A binder for this site on Prophage PSSB64-02 faced a mixed chemical problem. A loop and the helices beside it presented oily side chains among charged groups and exposed backbone. Covering the oily parts is generally favorable, but polar atoms that lose their water need new partners.

The target sequence: MTDKISVNCQAKLTEAITCLTTMYRDKKFVVVSLRPGKDRTLDQNRLWFGMYKRIAEMTQIGDAADARRYCKLHFGVQILLNEDAGFQAEWYRVMRHLPYETKLAMMGECHLFGPDGFPVTSLFNRAQGINYTERIATYFTGQGVVFTDLLSKEAA

The starting design, a 79-residue minibinder: MSKFEREFKRLQQEAINSVGSPELEKNARKFKRFLKKEPLSEGLVEQPVNRLQEIVNSGDEEKLKAFFAELNKLVFGEQ

A model of the two together, with the target as the first chain:
């Protein structure tokens, strides 16, 4: 069972409500912990979109959607695997054995998970989002991509 | 093909066949109940369940077929 749900969209809100309702029905006593994240999450999403676009413009990875899929799989999943035991267990159970190209495709728009694909960045807490940004910046700056204007504004 | 896989796919086809009729909601609910009984974690299953409901509400047969094809890859691996 998931031990945390990040709520930054309607689908995740519905998921959180369903999980709470089910748990209360089963247990009759539930401890709920909530932390605000709305405004910072929106700023992080805008920053990441700008970074994906810049990567697409300055590398051979493809378009911004290709950059997003790559970053989610290679940086986002790794952060969650290291820091979220529930995510790790689910990933190893279901996703680990899939071919690389299938994992990559599922990071973006698909019918199974919708327009944003497999939930990765939507599951981040604040620190994980900062770490994700730093990993993207470190990796692609090493390939010649310039992010200084985006990072100095923290939301350009 | 295992008994689980046969029933999993049978229920999928039943839902597909009922697109455009009032039975679609009933058949989608039947599949969702079956899906939740299986060894996939509830966390991983919940997002696809919500997505399935969105597709059912739209009535789009081709999206439903594509959804099931992607789900089968996740559950059973390669074709």
């Amino acid at each position: 069972m998931t031990d945390k749900i990040s709520v930054n969209c309607q689908a995740k809100l519905t998921e959180a409500i369903t999980c709470l309702t089910t748990m209360y029905r089963d247990k009759k006593f539930v401890v709920v912990s909530l932390r605000p994240g709305k405004d910072r999450t929106l700023d992080q999403n805008r920053l990441w979109f700008g970074m994906y676009k810049r990567i697409a413009e300055m590398t051979q990875i493809g378009d911004a959607a290709d950059a997003r899929r790559y970053c989610k799989l290679h940086f986002g999943v790794q952060i969650l695997l290291n820091e979220d035991a529930g995510f790790q267990a689910e990933w190893y159970r279901v996703m680990r054995h899939l071919p690389y190209e299938t994992k990559l495709a599922m990071m973006g728009e698909c019918h199974l998970f919708g327009p944003d694909g497999f939930p990765v960045t939507s599951l981040f807490n604040r620190a994980q989002g900062i770490n994700y940004t730093e990993r993207i910046a470190t990796y692609f700056t090493g390939q010649g991509v310039v992010f200084t204007d985006l990072l100095s504004k923290e939301a350009a | 093909m295992s008994k689980f896989e046969r029933e999993f796919k049978r229920l999928q086809q039943e839902a597909i066949n009922s697109v455009g009729s009032p039975e679609l909601e009933k058949n989608a609910r039947k599949f969702k109940r079956f899906l939740k009984k299986e060894p996939l974690s509830e966390g991983l299953v919940e997002q696809p369940v919500n997505r399935l409901q969105e597709i059912v509400n739209s009535g789009d047969e081709e999206k439903l077929k594509a959804f099931f094809a992607e789900l089968n890859k996740l559950v059973f691996g390669e074709q």

At the start, binder helices 3 and 4 lay against the target loop around H111, L112 and F113, while a binder loop met the target helix carrying E90, R93 and V94. Every structure here was computed, and every binding outcome was inferred from those models rather than measured.

## Candidate 1: P39D+P48V

P39D+P48V scored above the starting design and was carried forward. In the binder loop, D39 kept proline's backbone hydrogen bond to target R93. On helix 3, V48 touched target L112, where proline had also touched F113, and binder L44 lost contact with target F118. An acid near arginine could have helped, as could removing a proline from a helix, but neither edit was tested alone.

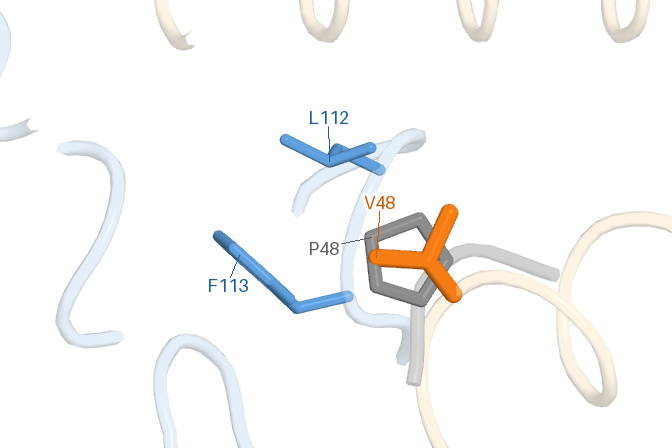
P48V beside target L112 and F113, with the old side chain gray, the new one orange and target residues blue. Only one of the repeated predictions is pictured each time, with dashes for its possible hydrogen bonds; only those that persist from model to model count as bonds in the text.

## Candidate 2: F34A

F34A, on binder helix 2, gave a better predicted binder and joined the best design so far. Neither side chain made lasting contact with the target, although binder R51 gained packing against target F113. Any benefit was probably indirect.

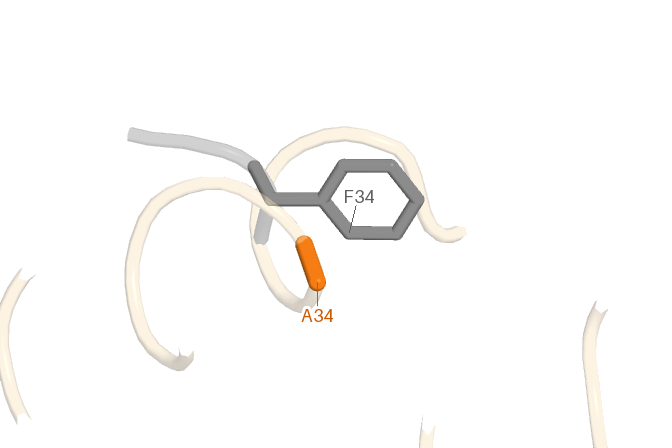
F34A, with no target residue near enough to draw.

## Candidate 3: V48L+R51K

V48L+R51K, both on helix 3, scored far below the best design so far. In that design, V48 rested on target L112 and F113, while R51 hydrogen-bonded to the backbone of target H111 and lay against F113 and G114. The variant could not be placed reliably, so its contacts were unknown.

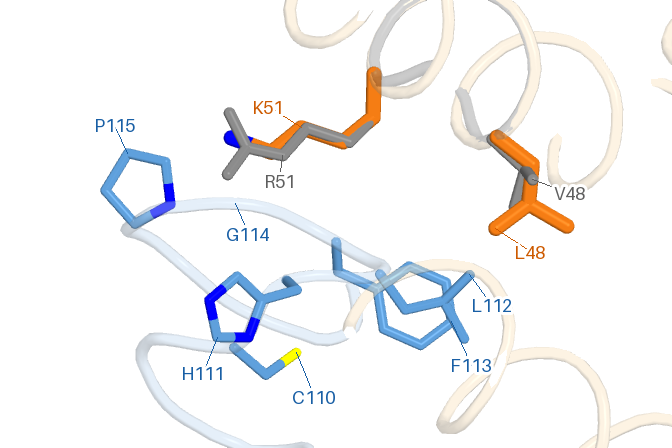
V48L+R51K laid onto the earlier design's pose, beside target residues C110 through P115.

## Candidate 4: R51K

With R51K alone, the design was expected to be a much weaker binder. Lysine still touched target G114 but lost the hydrogen bond to H111 and the packing on F113, while binder Q79 picked up target P99. In this setting, lysine's amine apparently could not stand in for arginine's broad, flat guanidinium group.

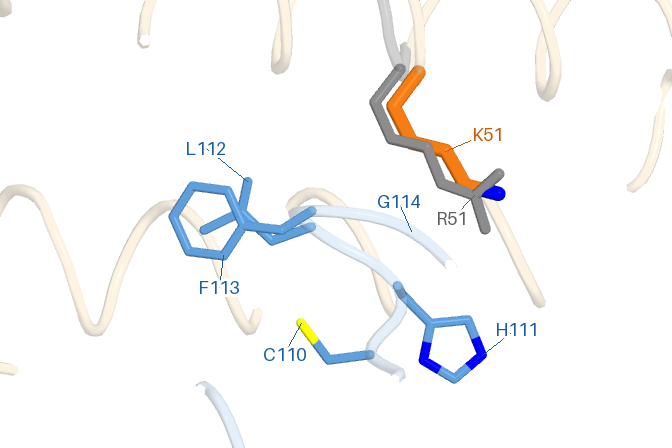
R51K beside target residues C110 through G114.

## Candidate 5: Q47P+E70D

Q47P+E70D made a far poorer predicted binder, with no dependable placement. Q47, on helix 3, had touched target P119. E70, on helix 4, had packed along target C110 to L112, hydrogen-bonding to the H111 side chain and the backbone of H111 and L112. Proline may have distorted the helix, or the shorter acid may have fallen short of those partners.

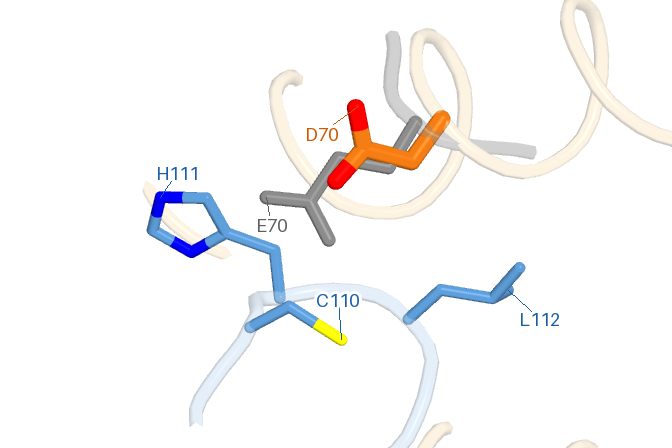
E70D beside target C110, H111 and L112.

## Candidate 6: D39P+R51K

D39P+R51K scored below the best design so far. Restoring proline preserved the backbone hydrogen bond to target R93, but replaced the salt bridge D39 had formed there with simple packing. K51 touched target H111 and G114 without arginine's hydrogen bond. The drop was smaller than with R51K alone, so it offered no evidence that proline was harmful.

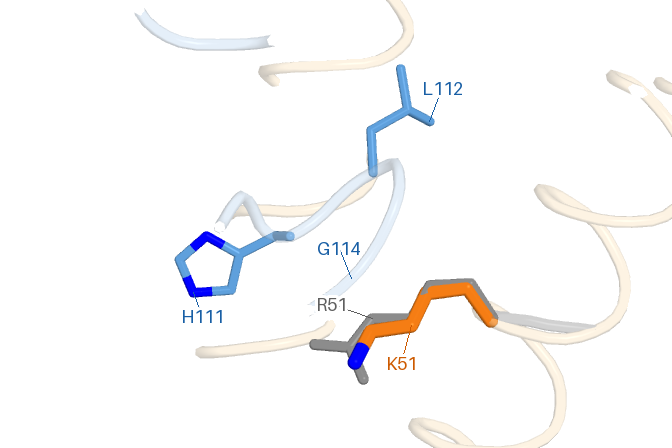
R51K beside target H111, L112 and G114, with the old binder laid onto the new pose.

## Candidate 7: Q47P+V48L

Q47P+V48L was expected to be a much weaker binder. These helix 3 neighbors had covered target P119, L112 and F113, and no trustworthy complex emerged after the edits. Proline lacks the backbone NH that helps hold a helix together, but its effect could not be separated from leucine's.

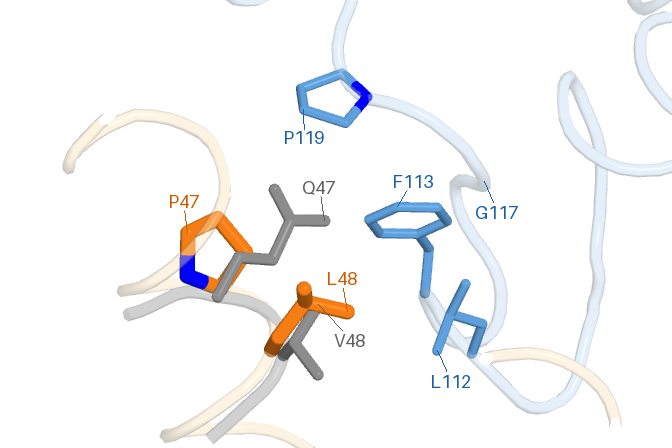
Q47P+V48L beside target L112, F113, G117 and P119.

## Candidate 8: V48L

On its own, V48L produced a poorer predicted binder. Leucine reached target L112 and F113 just as valine had, but binder R51 lost its packing on F113, and binder F67 lost target H111. The longer side chain may have nudged the surfaces apart.

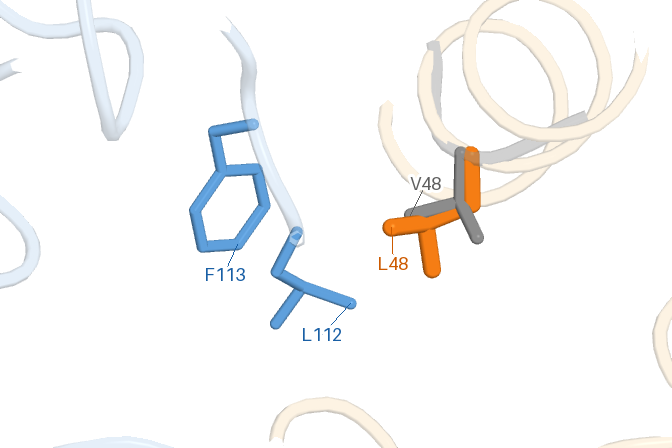
V48L beside target L112 and F113, with the old binder laid onto the new pose.

## Candidate 9: R51K+E70D

R51K+E70D scored far above the best design so far, and both edits were kept. K51 gave up arginine's hydrogen bond to target H111, formed a salt bridge with E109 and lay against L112 and F113. D70 held a hydrogen bond to target H111 but shed glutamate's packing and backbone bonds. Binder F67 also lost H111.

Each edit had previously appeared only in losing candidates. Since R51K alone had scored far lower, the shorter acid evidently mattered, perhaps by letting the target loop settle where lysine could reach E109.

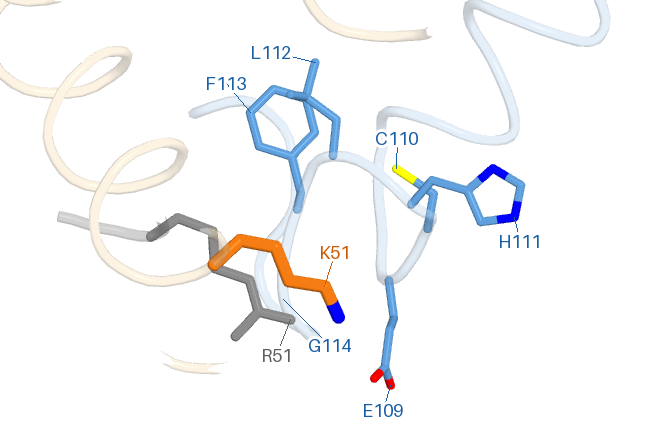
R51K beside target residues E109 through G114.

## Candidate 10: Q47E+F67D

Q47E+F67D yielded a far poorer predicted binder than the new best design so far, and its position on the target was uncertain. Q47 had rested on target F113 and P119, and F67, on helix 4, against L112. Both edits put negative charge beside nonpolar groups, where the cost of shedding water would probably go unpaid.

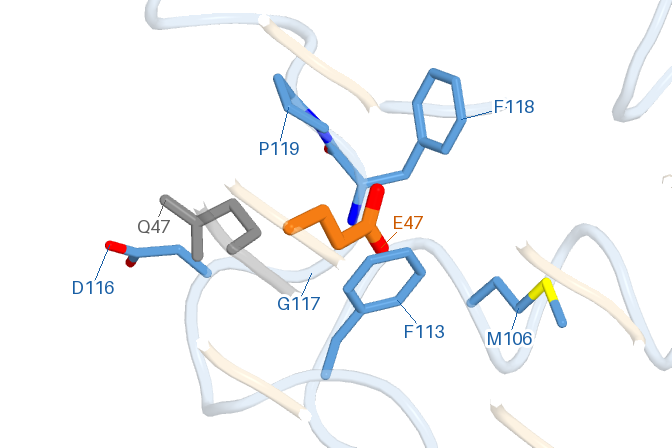
Q47E laid onto the earlier design's pose, near target M106, F113 and D116 through P119.

## Candidate 11: D39W+L74W

With D39W+L74W, the design was expected to be a far weaker binder. D39 had met target R93, while L74, on helix 4, had bridged target V94 and L112. Either tryptophan may have been too bulky, though there was no reliable complex in which to check.

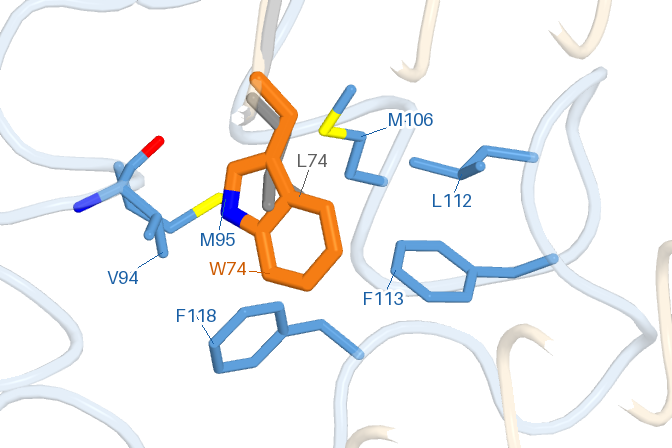
L74W laid onto the earlier design's pose, near target V94, M95, M106, L112, F113 and F118.

## Candidate 12: L44R+K51W

L44R+K51W scored far below the best design so far and found no convincing fit. L44, on helix 3, had nestled against target E90, F113 and F118, so arginine brought charge to a largely aromatic patch. Tryptophan could not reproduce K51's salt bridge to target E109. Either change could account for the drop.

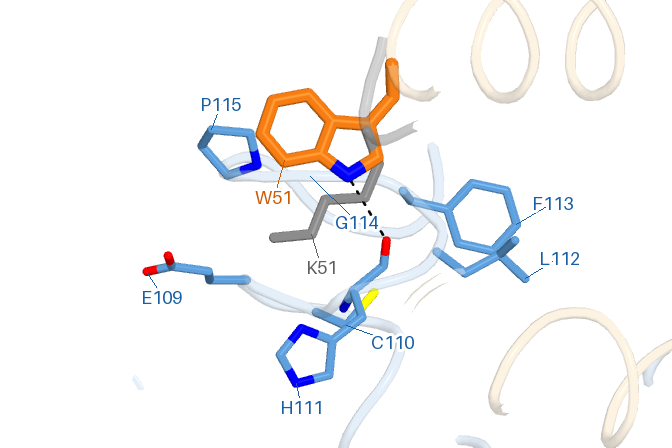
K51W beside target residues E109 through P115.

## Candidate 13: L71I

L71I, on helix 4, gave a much poorer predicted binder. Leucine had pressed against target L112, and with its isomer the binding arrangement was left unresolved. Isoleucine branches closer to the backbone, which suggests that shape mattered here as well as oiliness.

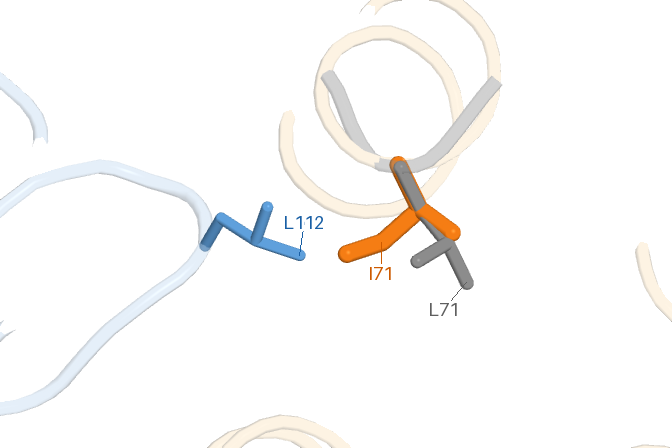
L71I laid onto the earlier design's pose, beside target L112.

## Candidate 14: L24F+Q47V

L24F+Q47V scored far below the best design so far. Position 24, on helix 2, had no stable target contact before or after. V47 kept target F113 but lost P119. Binder L44, K51 and D70 gained packing on target P119, G114 and M106, respectively, while D70 lost its hydrogen bond to H111. The added packing may have been a poor trade for that bond, whichever edit caused the shift.

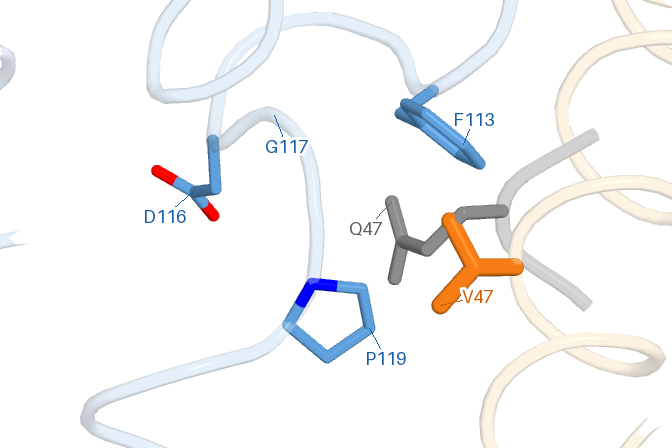
Q47V beside target F113, D116, G117 and P119.

## Candidate 15: D39Q+L40N

The loop edits D39Q+L40N were expected to make a much weaker binder, and gave no credible placement. D39's hydrogen bond to target R93 involved backbone, so glutamine might have kept it, and L40 had only grazed target E90, R93 and V94. These contacts did not explain so large a drop.

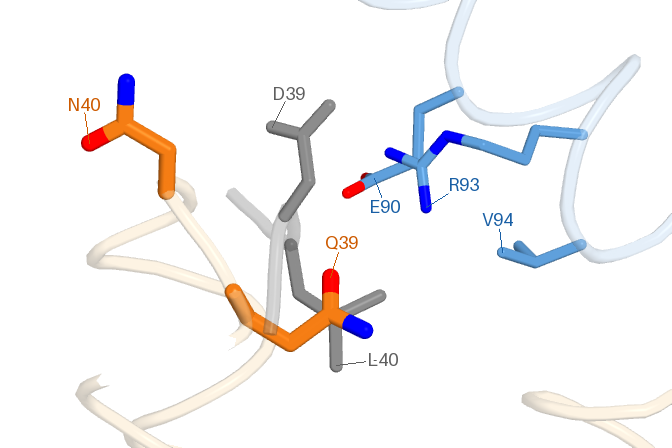
D39Q+L40N laid onto the earlier design's pose, beside target E90, R93 and V94.

## Candidate 16: V48L

V48L, now in the design carrying K51 and D70, made a far poorer predicted binder. Leucine retained target L112 and F113, and binder D70 gained contact with L112, so the contacts offered no clear cause. As before, a bulkier residue may have fit less well.

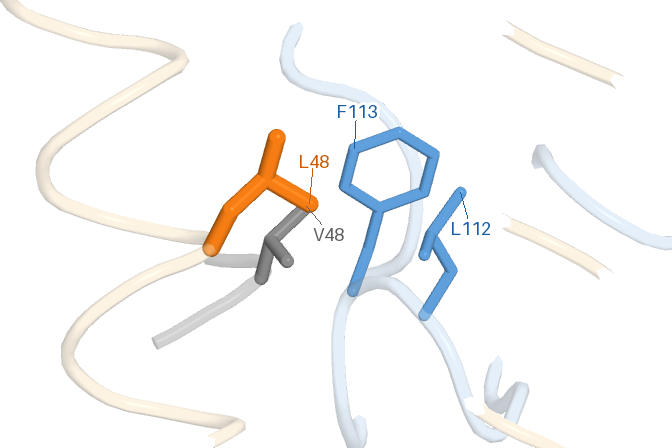
V48L beside target L112 and F113.

## What the predictions favor

The best design overall was candidate 9, carrying F34A+P39D+P48V+R51K+E70D. It scored far above the start, and its interface was modelled with confidence.

Its sequence: MSKFEREFKRLQQEAINSVGSPELEKNARKFKRALKKEDLSEGLVEQVVNKLQEIVNSGDEEKLKAFFADLNKLVFGEQ

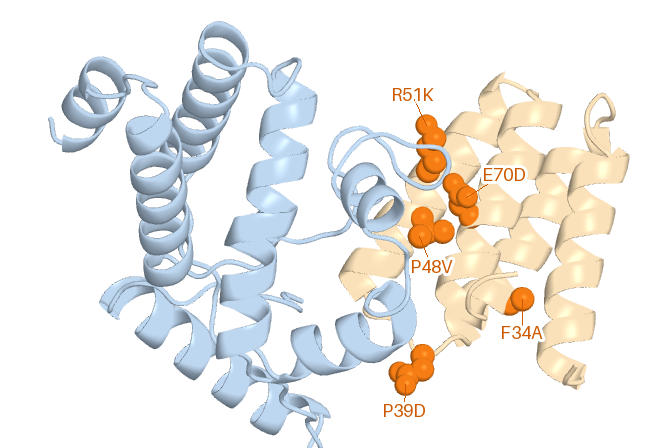
The final complex, with the target pale blue, the binder pale orange and side chains that differ from the start as orange spheres.

The predictions favor a closely fitted, mostly nonpolar surface around target L112 and F113, supplied by binder L44, V48, F67, L71 and L74, with Q47 reaching target P119. Single edits support valine over leucine at binder position 48, leucine over isoleucine at 71 and, away from the interface, alanine over phenylalanine at 34.

Around that core, they favor binder K51 for a salt bridge to target E109, paired with the short acid D70 for a hydrogen bond to target H111. Binder D39 and S41 add hydrogen bonds to target R93 and E90.

They argue against lysine at binder position 51 while glutamate remains at 70. Less certainly, since these edits came in pairs, they also disfavor proline or valine at 47, charge at 44, 47 or 67, and tryptophan at 39, 51 or 74.